# A nanobody against a bacterial CENP-V/GFA domain protein

The starting design was a nanobody (VHH) of 118 residues, set against a bacterial CENP-V/GFA domain-containing protein. All structures and outcomes here are a model's predictions, plausible but untested by experiment.

Target sequence: MEAPLTGGCLCGAVRYAVHSPLTTVTNCHCGQCRRFSGHFGAYTGTDRDGVELLESSGLKWYASSEIAERGFCGVCGSSLFWRARTGNSIAILPGTLDGPTGLRTVAHIYTAFAGDYYQIDDDLRKLETE

Starting nanobody: EVQLVESGGGLVQPGGSLRLSCAASDYSIIGLTVGWYRQAPGKGREFVAAIDIFGLTGYADSVKGRFTISRDNSKNTVYLQMNSLRAEDTAVYYCAARDEDAPRKPYWGQGTQVTVSS

Modelled complex:
Amino acid sequence: MEAPLTGGCLCGAVRYAVHSPLTTVTNCHCGQCRRFSGHFGAYTGTDRDGVELLESSGLKWYASSEIAERGFCGVCGSSLFWRARTGNSIAILPGTLDGPTGLRTVAHIYTAFAGDYYQIDDDLRKLETE
Amino acid sequence: EVQLVESGGGLVQPGGSLRLSCAASDYSIIGLTVGWYRQAPGKGREFVAAIDIFGLTGYADSVKGRFTISRDNSKNTVYLQMNSLRAEDTAVYYCAARDEDAPRKPYWGQGTQVTVSS
Repeated sequence: MEAPLTGGCLCGAVRYAVHSPLTTVTNCHCGQCRRFSGHFGAYTGTDRDGVELLESSGLKWYASSEIAERGFCGVCGSSLFWRARTGNSIAILPGTLDGPTGLRTVAHIYTAFAGDYYQIDDDLRKLETE
Repeated sequence: EVQLVESGGGLVQPGGSLRLSCAASDYSIIGLTVGWYRQAPGKGREFVAAIDIFGLTGYADSVKGRFTISRDNSKNTVYLQMNSLRAEDTAVYYCAARDEDAPRKPYWGQGTQVTVSS
């Protein structure tokens, strides 16, 4: 029996606990993720019902497309979440998790749009436009 | 639902040029990422080039410097300018459009044949 993973933003105005299993991590190199995260974005997913907000005073949602919104801290600017407007899942940026996560990255997506300032040199699965 | 029609394929000599078009009807492609893929006989489909909603472009190493992807939002069309064509560029070229937030639901065109031969 393991304690739930916790996480949050830089300043503490957003804090959360995760009570359901997390997926493996995918790195997304698309233009939206680059702007949201300042590089590429990393994501792990879980059930929305498995994420408990312990502190939400800073949490804001930006409607980044017709089908998705992105969660961030309005006080410190930390990027925390992605979710579809409808549906039962949520993605968490795993850099906002506190402890040892046990997670591993397994794929890169949208690699056609990766920034010109870095190389993707690992052996992970790479998808150019998905 | 997005409907895509490719055009501009044909027979061309090595060193020649072609411009492929991917025109969308019934839906604006401004909010979509559009890519070109190609499939040669007996081979798997491979990535060629893509342009995202911000105008960022990406290219396969085999076509960099020879191919240029662009979009004309007023014509709801994406273009692939192919210069310095080689025999190995011979393939059926497909365009695909997708919402970045729904990457598993691409809309594909029917394909257009490009043949590079003397």

Numbering runs sequentially along each chain, with no antibody scheme. The nanobody's Thr33, Ala50 and Asp52 surrounded the target's Phe113, while Phe54 lay against a target helix at Gly31, Gln32 and Arg35. Framework residues Tyr37 and Phe47 met the target's tail around Thr129, and CDR3 stretched from that tail past Tyr110 to the strand carrying Trp82.

Each trial altered the working design, the best so far, and was compared with it. Changed residues always belong to the nanobody, and the residues they touch to the target.

## The CDR3 tip and its CDR2 neighbours

Trial 1 was I51L + E100W + D101Y. Ile51 grazed Phe113. Glu100 packed against Cys30 and Tyr110 and hydrogen-bonded to Gln32 and, through its backbone, Tyr110. Asp101 hydrogen-bonded to Ser65 and Trp82, beside Ile67 and Ala68. Predicted binding was far weaker, and the model found no reliable placement. Large aromatics probably could not replace the acids' polar contacts.

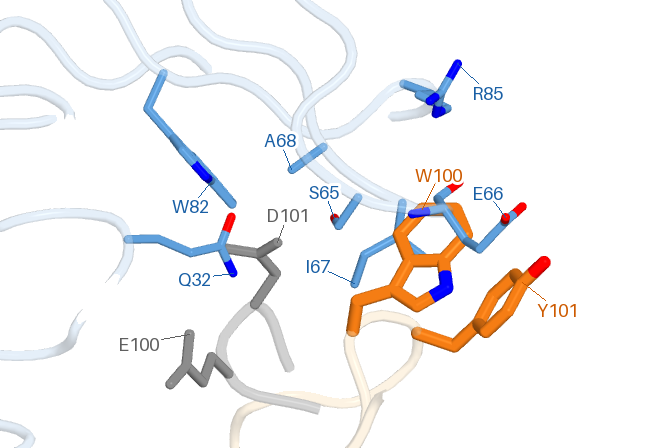
D101Y and E100W near the target's Gln32, Ser65 and Trp82, with old side chains gray, new ones orange and target residues blue. Throughout, dashed lines are the polar contacts of just the one model drawn; the text goes by what most predictions agree on, which may be fewer bonds.

Trial 2, A50G + D52F + E100Y, replaced Glu100 along with two residues resting on Phe113. The modelled interaction got weaker, and its geometry became uncertain. Glycine offers less to pack with, while the new rings may have crowded their sites.

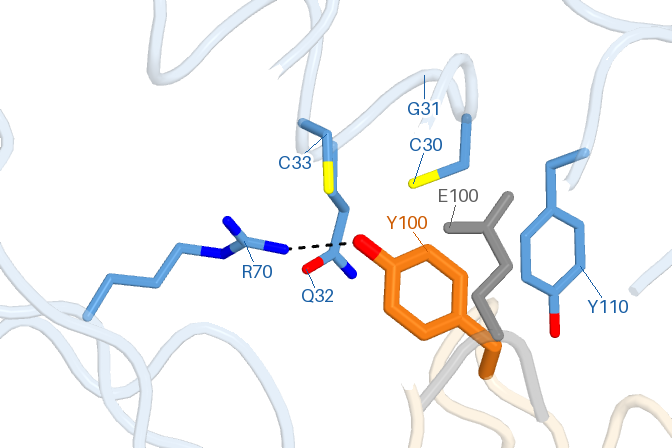
E100Y beside the target's Cys30, Gln32 and Tyr110.

In trial 3 came T33I + G58F + D101F. Thr33 sat against Phe113, Gly58 just brushed Ala112, and Asp101 held Ser65 and Trp82. The variant was much less likely to bind, by the model, and had no dependable pose. Phenylalanine cannot make aspartate's side-chain hydrogen bonds, one possible cause.

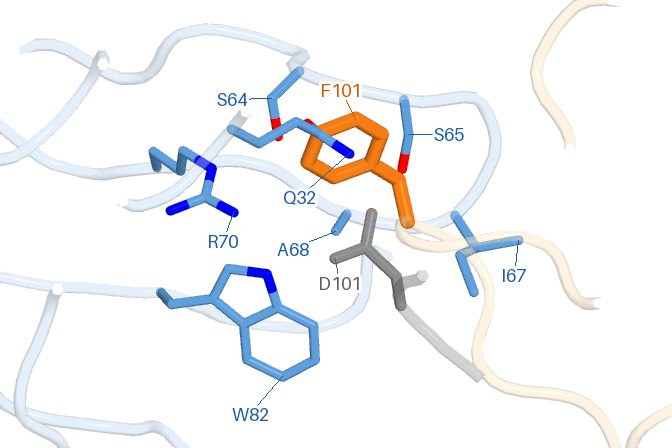
D101F among the target's Ser65, Arg70 and Trp82.

Trial 4 combined I51T + T57H + P103I. Ile51 and Thr57 lightly touched Phe113 and Ala112 respectively, and Pro103 leaned on Tyr110 and Glu130. This was predicted to impair binding severely. No clear complex emerged, perhaps because proline had helped shape CDR3.

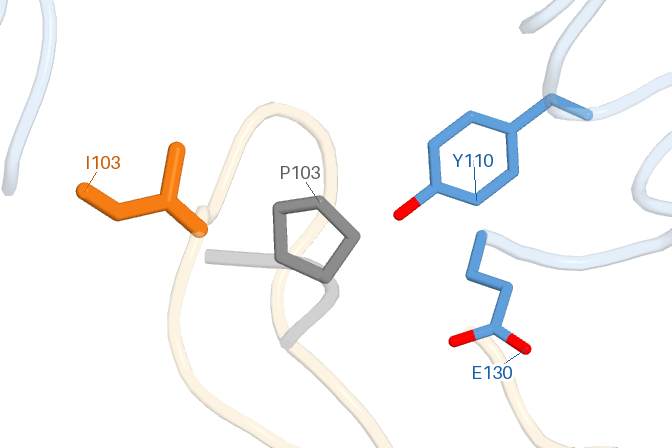
P103I next to the target's Tyr110 and Glu130.

## Around Tyr110 and the target's tail

Trial 5 made I30R + R98S + K105Y. Ile30 and Lys105 had no lasting contacts, but Arg98 packed against Tyr110, hydrogen-bonded to the Thr129 backbone and formed a salt bridge with Glu130. Predicted binding was about the same, so the starting design stayed. Ser98 kept only the bond to Thr129, and the other new residues remained clear of the target. The salt bridge appeared dispensable.

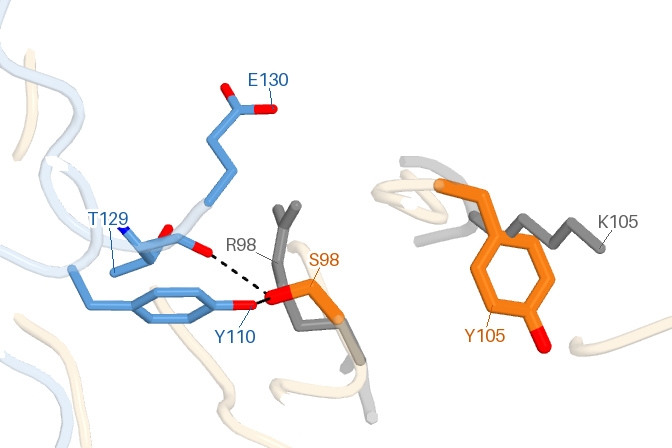
R98S and K105Y, with the target's Tyr110, Thr129 and Glu130.

Trial 6, I53T + L56T + R98S, again replaced Arg98. Ile53 skimmed Gln32, and Leu56 lay loosely by Gly31, Arg34, Arg35 and Phe113. The modelled interaction got much stronger, and this became the working design.

Thr53 made no steady contact, Thr56 settled against Phe113, and Ser98 hydrogen-bonded to both Tyr110 and the Thr129 backbone. CDR3 shifted too: Glu100 packed against Gln32, Ala102 met Ile67, and Asp101 traded its packing on Ile67, Ala68 and Trp82 for a hydrogen bond to Ser64. Smaller side chains may have allowed a closer fit. Since R98S had brought no gain in trial 5's combination, the threonines probably contributed, though no change was tested alone.

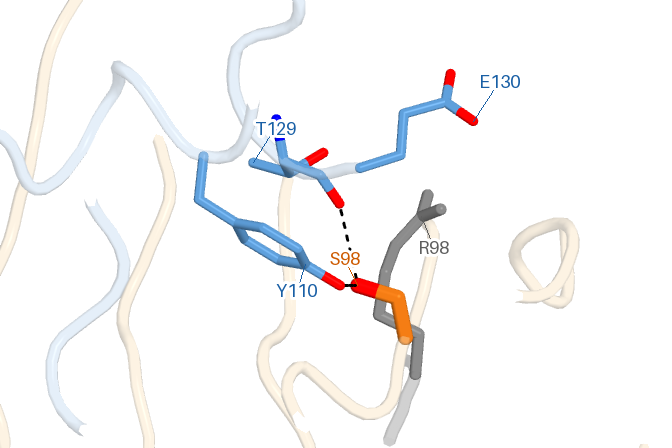
R98S beside the target's Tyr110, Thr129 and Glu130.

Trial 7 was V34M + R104K + P106K. Of these, only Pro106 had a steady partner, Glu130. Predicted binding was weaker. Lys106 reached the Thr129 backbone, Glu100 regained its hydrogen bonds and Asp101 its contact with Ile67, but Ser98 lost its bonds to Tyr110 and Thr129. The gains apparently did not repay that loss.

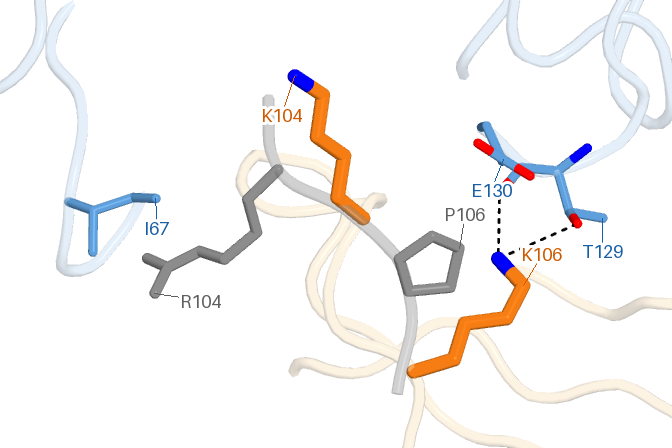
P106K and R104K, with the target's Ile67, Thr129 and Glu130.

## From the helix across to Trp82

Trial 8 brought D52Y + F54N + P103M. Asp52 rested on Phe113, Phe54 covered the helix, and Pro103 now lay against Trp82. By the model, binding became far less likely, with no settled arrangement. Asparagine lacks the ring's broad surface, and tyrosine may have been too bulky at 52.

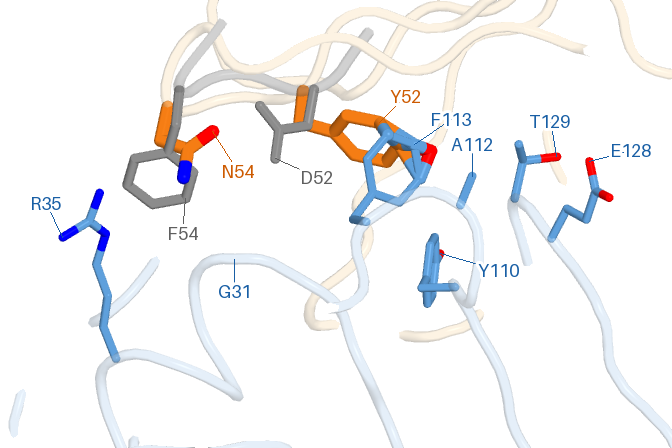
F54N and D52Y near the target's Gly31, Arg35 and Phe113.

With F54L + S98A + E100T, trial 9 altered the helix contact, the serine bonded to Tyr110 and Thr129, and the glutamate lying along Cys30, Gln32 and Tyr110. Predicted binding fell sharply, and the nanobody could not be placed with confidence. Alanine lacks serine's hydroxyl, and threonine may be too short to replace Glu100.

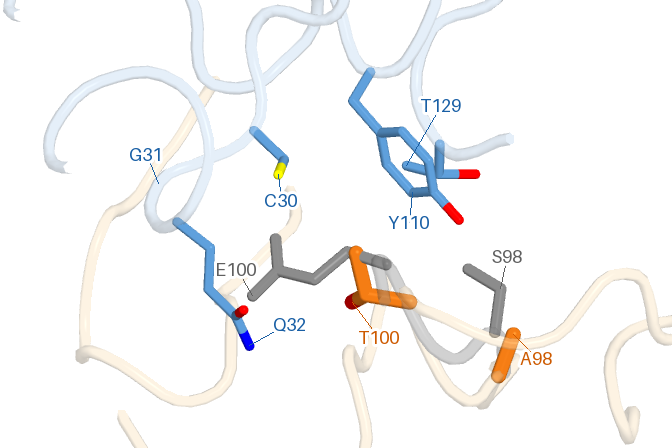
E100T and S98A by the target's Cys30, Gln32, Tyr110 and Thr129.

Trial 10 was S98E + A102S + P106K. Ser98 linked Tyr110 and Thr129, Ala102 touched Ile67, and Pro106 touched Glu130. The modelled interaction got far weaker and lost its defined pose. P106K had not erased the pose in trial 7, which cast suspicion on the other changes, particularly an acid near Glu130.

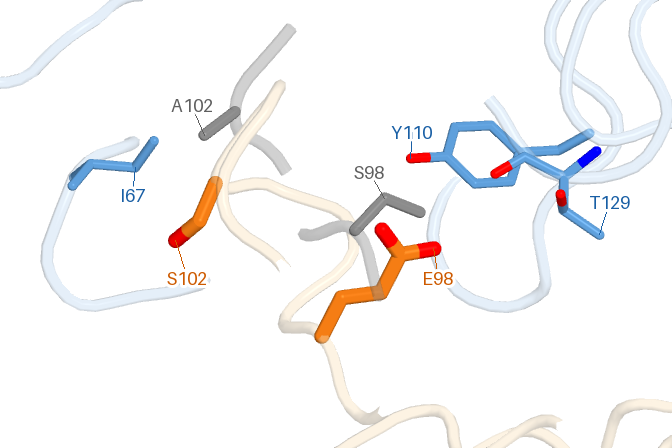
S98E and A102S near the target's Ile67, Tyr110 and Thr129.

Trial 11, T53I + T56L + S98E, replaced the same serine, along with Thr53, which had no steady partner, and Thr56, on Phe113. It was predicted to impair binding greatly, leaving no trustworthy pose. This variant differed from the starting design only in having glutamate for arginine at 98, so the lost pose pointed to that residue. Repulsion from the acidic tail was a likely reason.

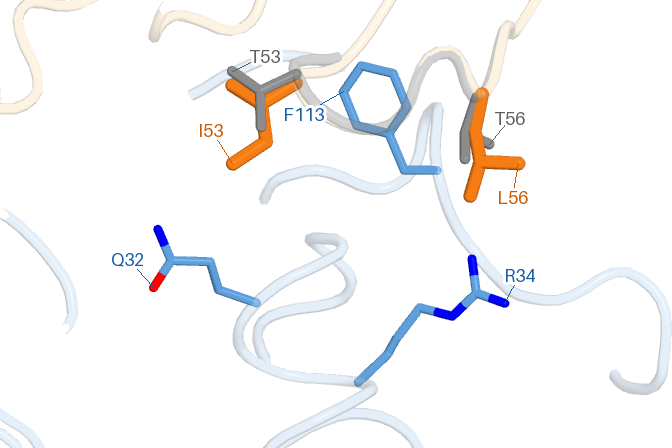
T56L and T53I beside the target's Gln32, Arg34 and Phe113.

In trial 12, T56I + S98Q + E100L changed the contacts with Phe113, with Tyr110 and Thr129, and with Cys30 and Gln32. Predicted binding was much weaker and the placement unresolved. All three positions lost a hydroxyl or carboxylate, but their effects could not be separated.

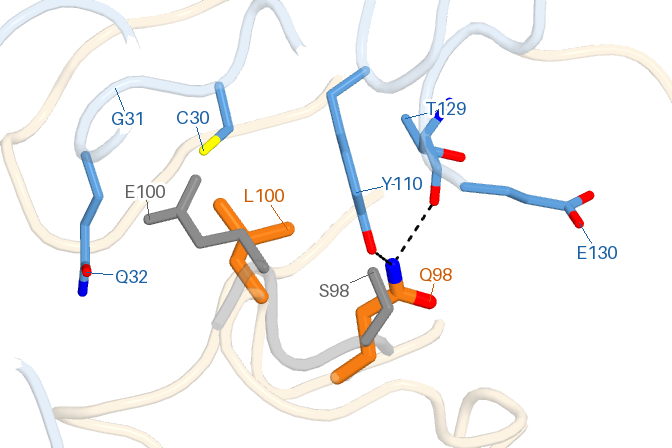
E100L and S98Q near the target's Cys30, Gln32, Tyr110 and Thr129.

Trial 13 made D99E + D101A + P106N. Asp99 grazed Ile67 and Tyr110, and Pro106 met Glu130. Asp101 by now hydrogen-bonded to Ser64, Ser65 and Trp82 and formed a salt bridge with Arg70. The model judged binding far less likely and offered no firm pose. Alanine could not sustain that polar network, a plausible explanation for the decline.

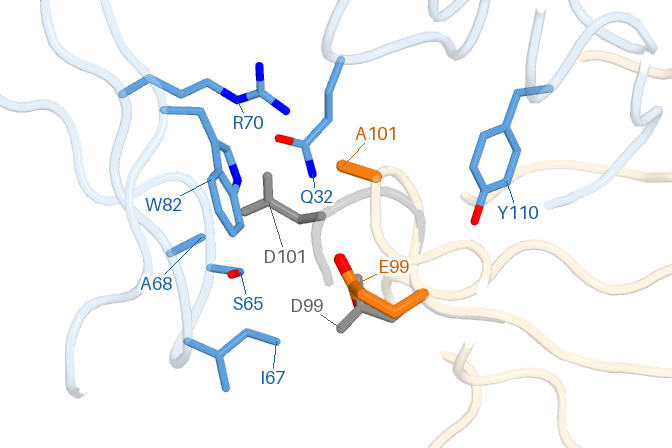
D101A and D99E, with the target's Ser65, Arg70, Trp82 and Tyr110.

## CDR2 around Ala112 and Phe113

Trial 14 was I51V + T57S + G58A. Ile51 only brushed Phe113, as Thr57 and Gly58 did Ala112. Predicted binding was stronger, and the variant became the working design. Val51 still grazed Phe113, Ser57 had no steady contact, and Ala58 packed against both Ala112 and Phe113. Glu100 also recovered its backbone hydrogen bond to Tyr110. The added methyl at 58 probably filled a small hydrophobic gap, although its companions may have helped.

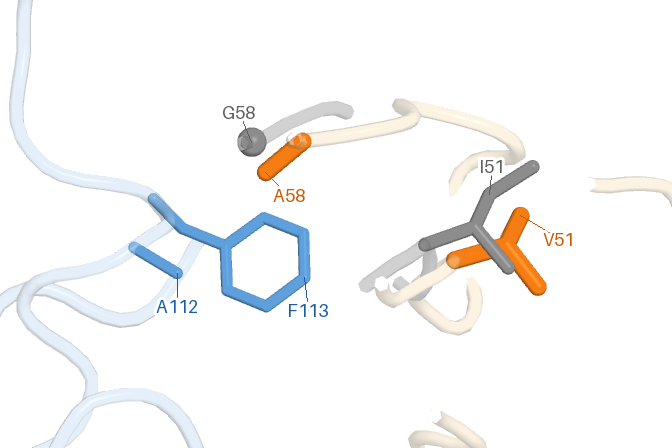
G58A and I51V beside the target's Ala112 and Phe113.

Trial 15 introduced D52P + T56K + E100Q. Asp52 and Thr56 flanked Phe113, and Glu100 lay against Cys30 and Tyr110. The modelled interaction weakened greatly, with no convincing complex. Proline may have distorted CDR2, and both other changes added net positive charge near the target's arginines.

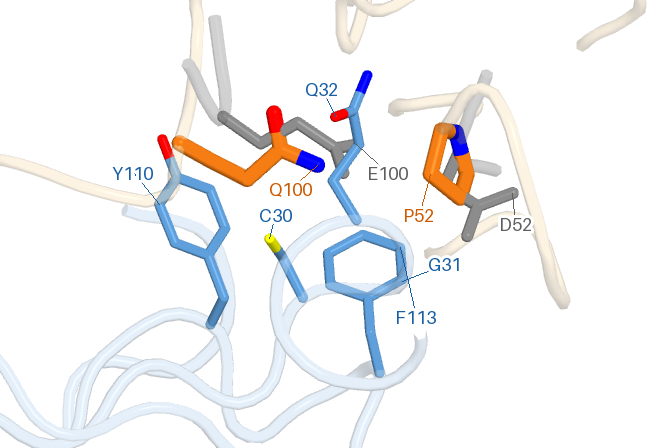
E100Q and D52P near the target's Cys30, Tyr110 and Phe113.

Trial 16, A50L + F54Y + E100T, changed the alanine against Phe113, the ring on the helix and, again, Glu100. Binding was predicted to be far weaker, and the pose was uncertain. Leucine may have overfilled the space at 50, though without contacts to inspect the cause remained open.

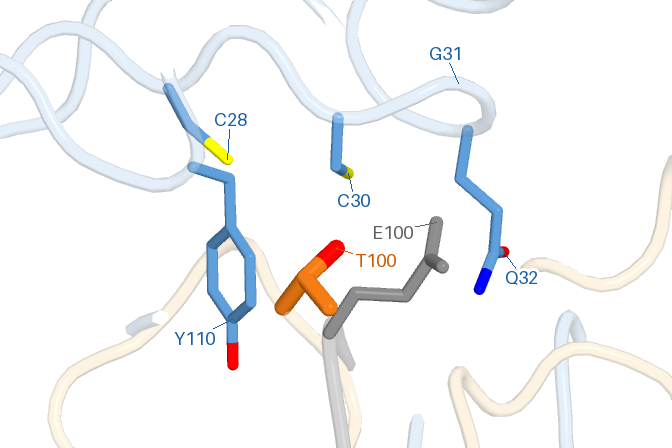
E100T by the target's Cys30, Gln32 and Tyr110.

## What the target asks of a binder

The best design came from trial 14 and carried I51V + I53T + L56T + T57S + G58A + R98S. Its interface was confidently modelled, and its predicted binding was far stronger than at the start.

Final nanobody: EVQLVESGGGLVQPGGSLRLSCAASDYSIIGLTVGWYRQAPGKGREFVAAVDTFGTSAYADSVKGRFTISRDNSKNTVYLQMNSLRAEDTAVYYCAASDEDAPRKPYWGQGTQVTVSS

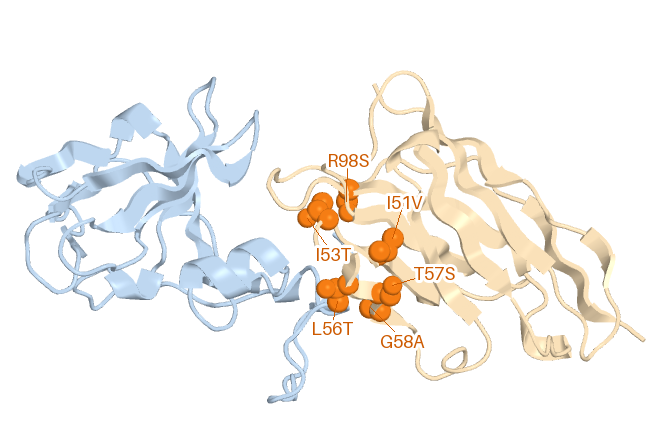
The whole final complex, with the target pale blue, the nanobody pale orange and side chains that differ from the start as orange spheres.

The predictions favor compact side chains around the target's Ala112 and Phe113: the nanobody's Thr33, Ala50, Asp52, Thr56 and Ala58. They favor keeping Phe54 against the helix, while Tyr37 and Phe47, which were never varied, hold the tail.

In CDR3, they favor a small hydroxyl at 98 to link Tyr110 and Thr129, Glu100 against Cys30 and Tyr110, and Asp101 among Ser64, Ser65, Arg70 and Trp82. Prolines at 103 and 106 complete the contacts with Trp82 and Glu130.

They disfavor an acid at 98, bulky additions around Phe113 and replacing either acid at 100 or 101. The evidence against Glu98 is the most direct, since the other warnings rest on changes made in groups.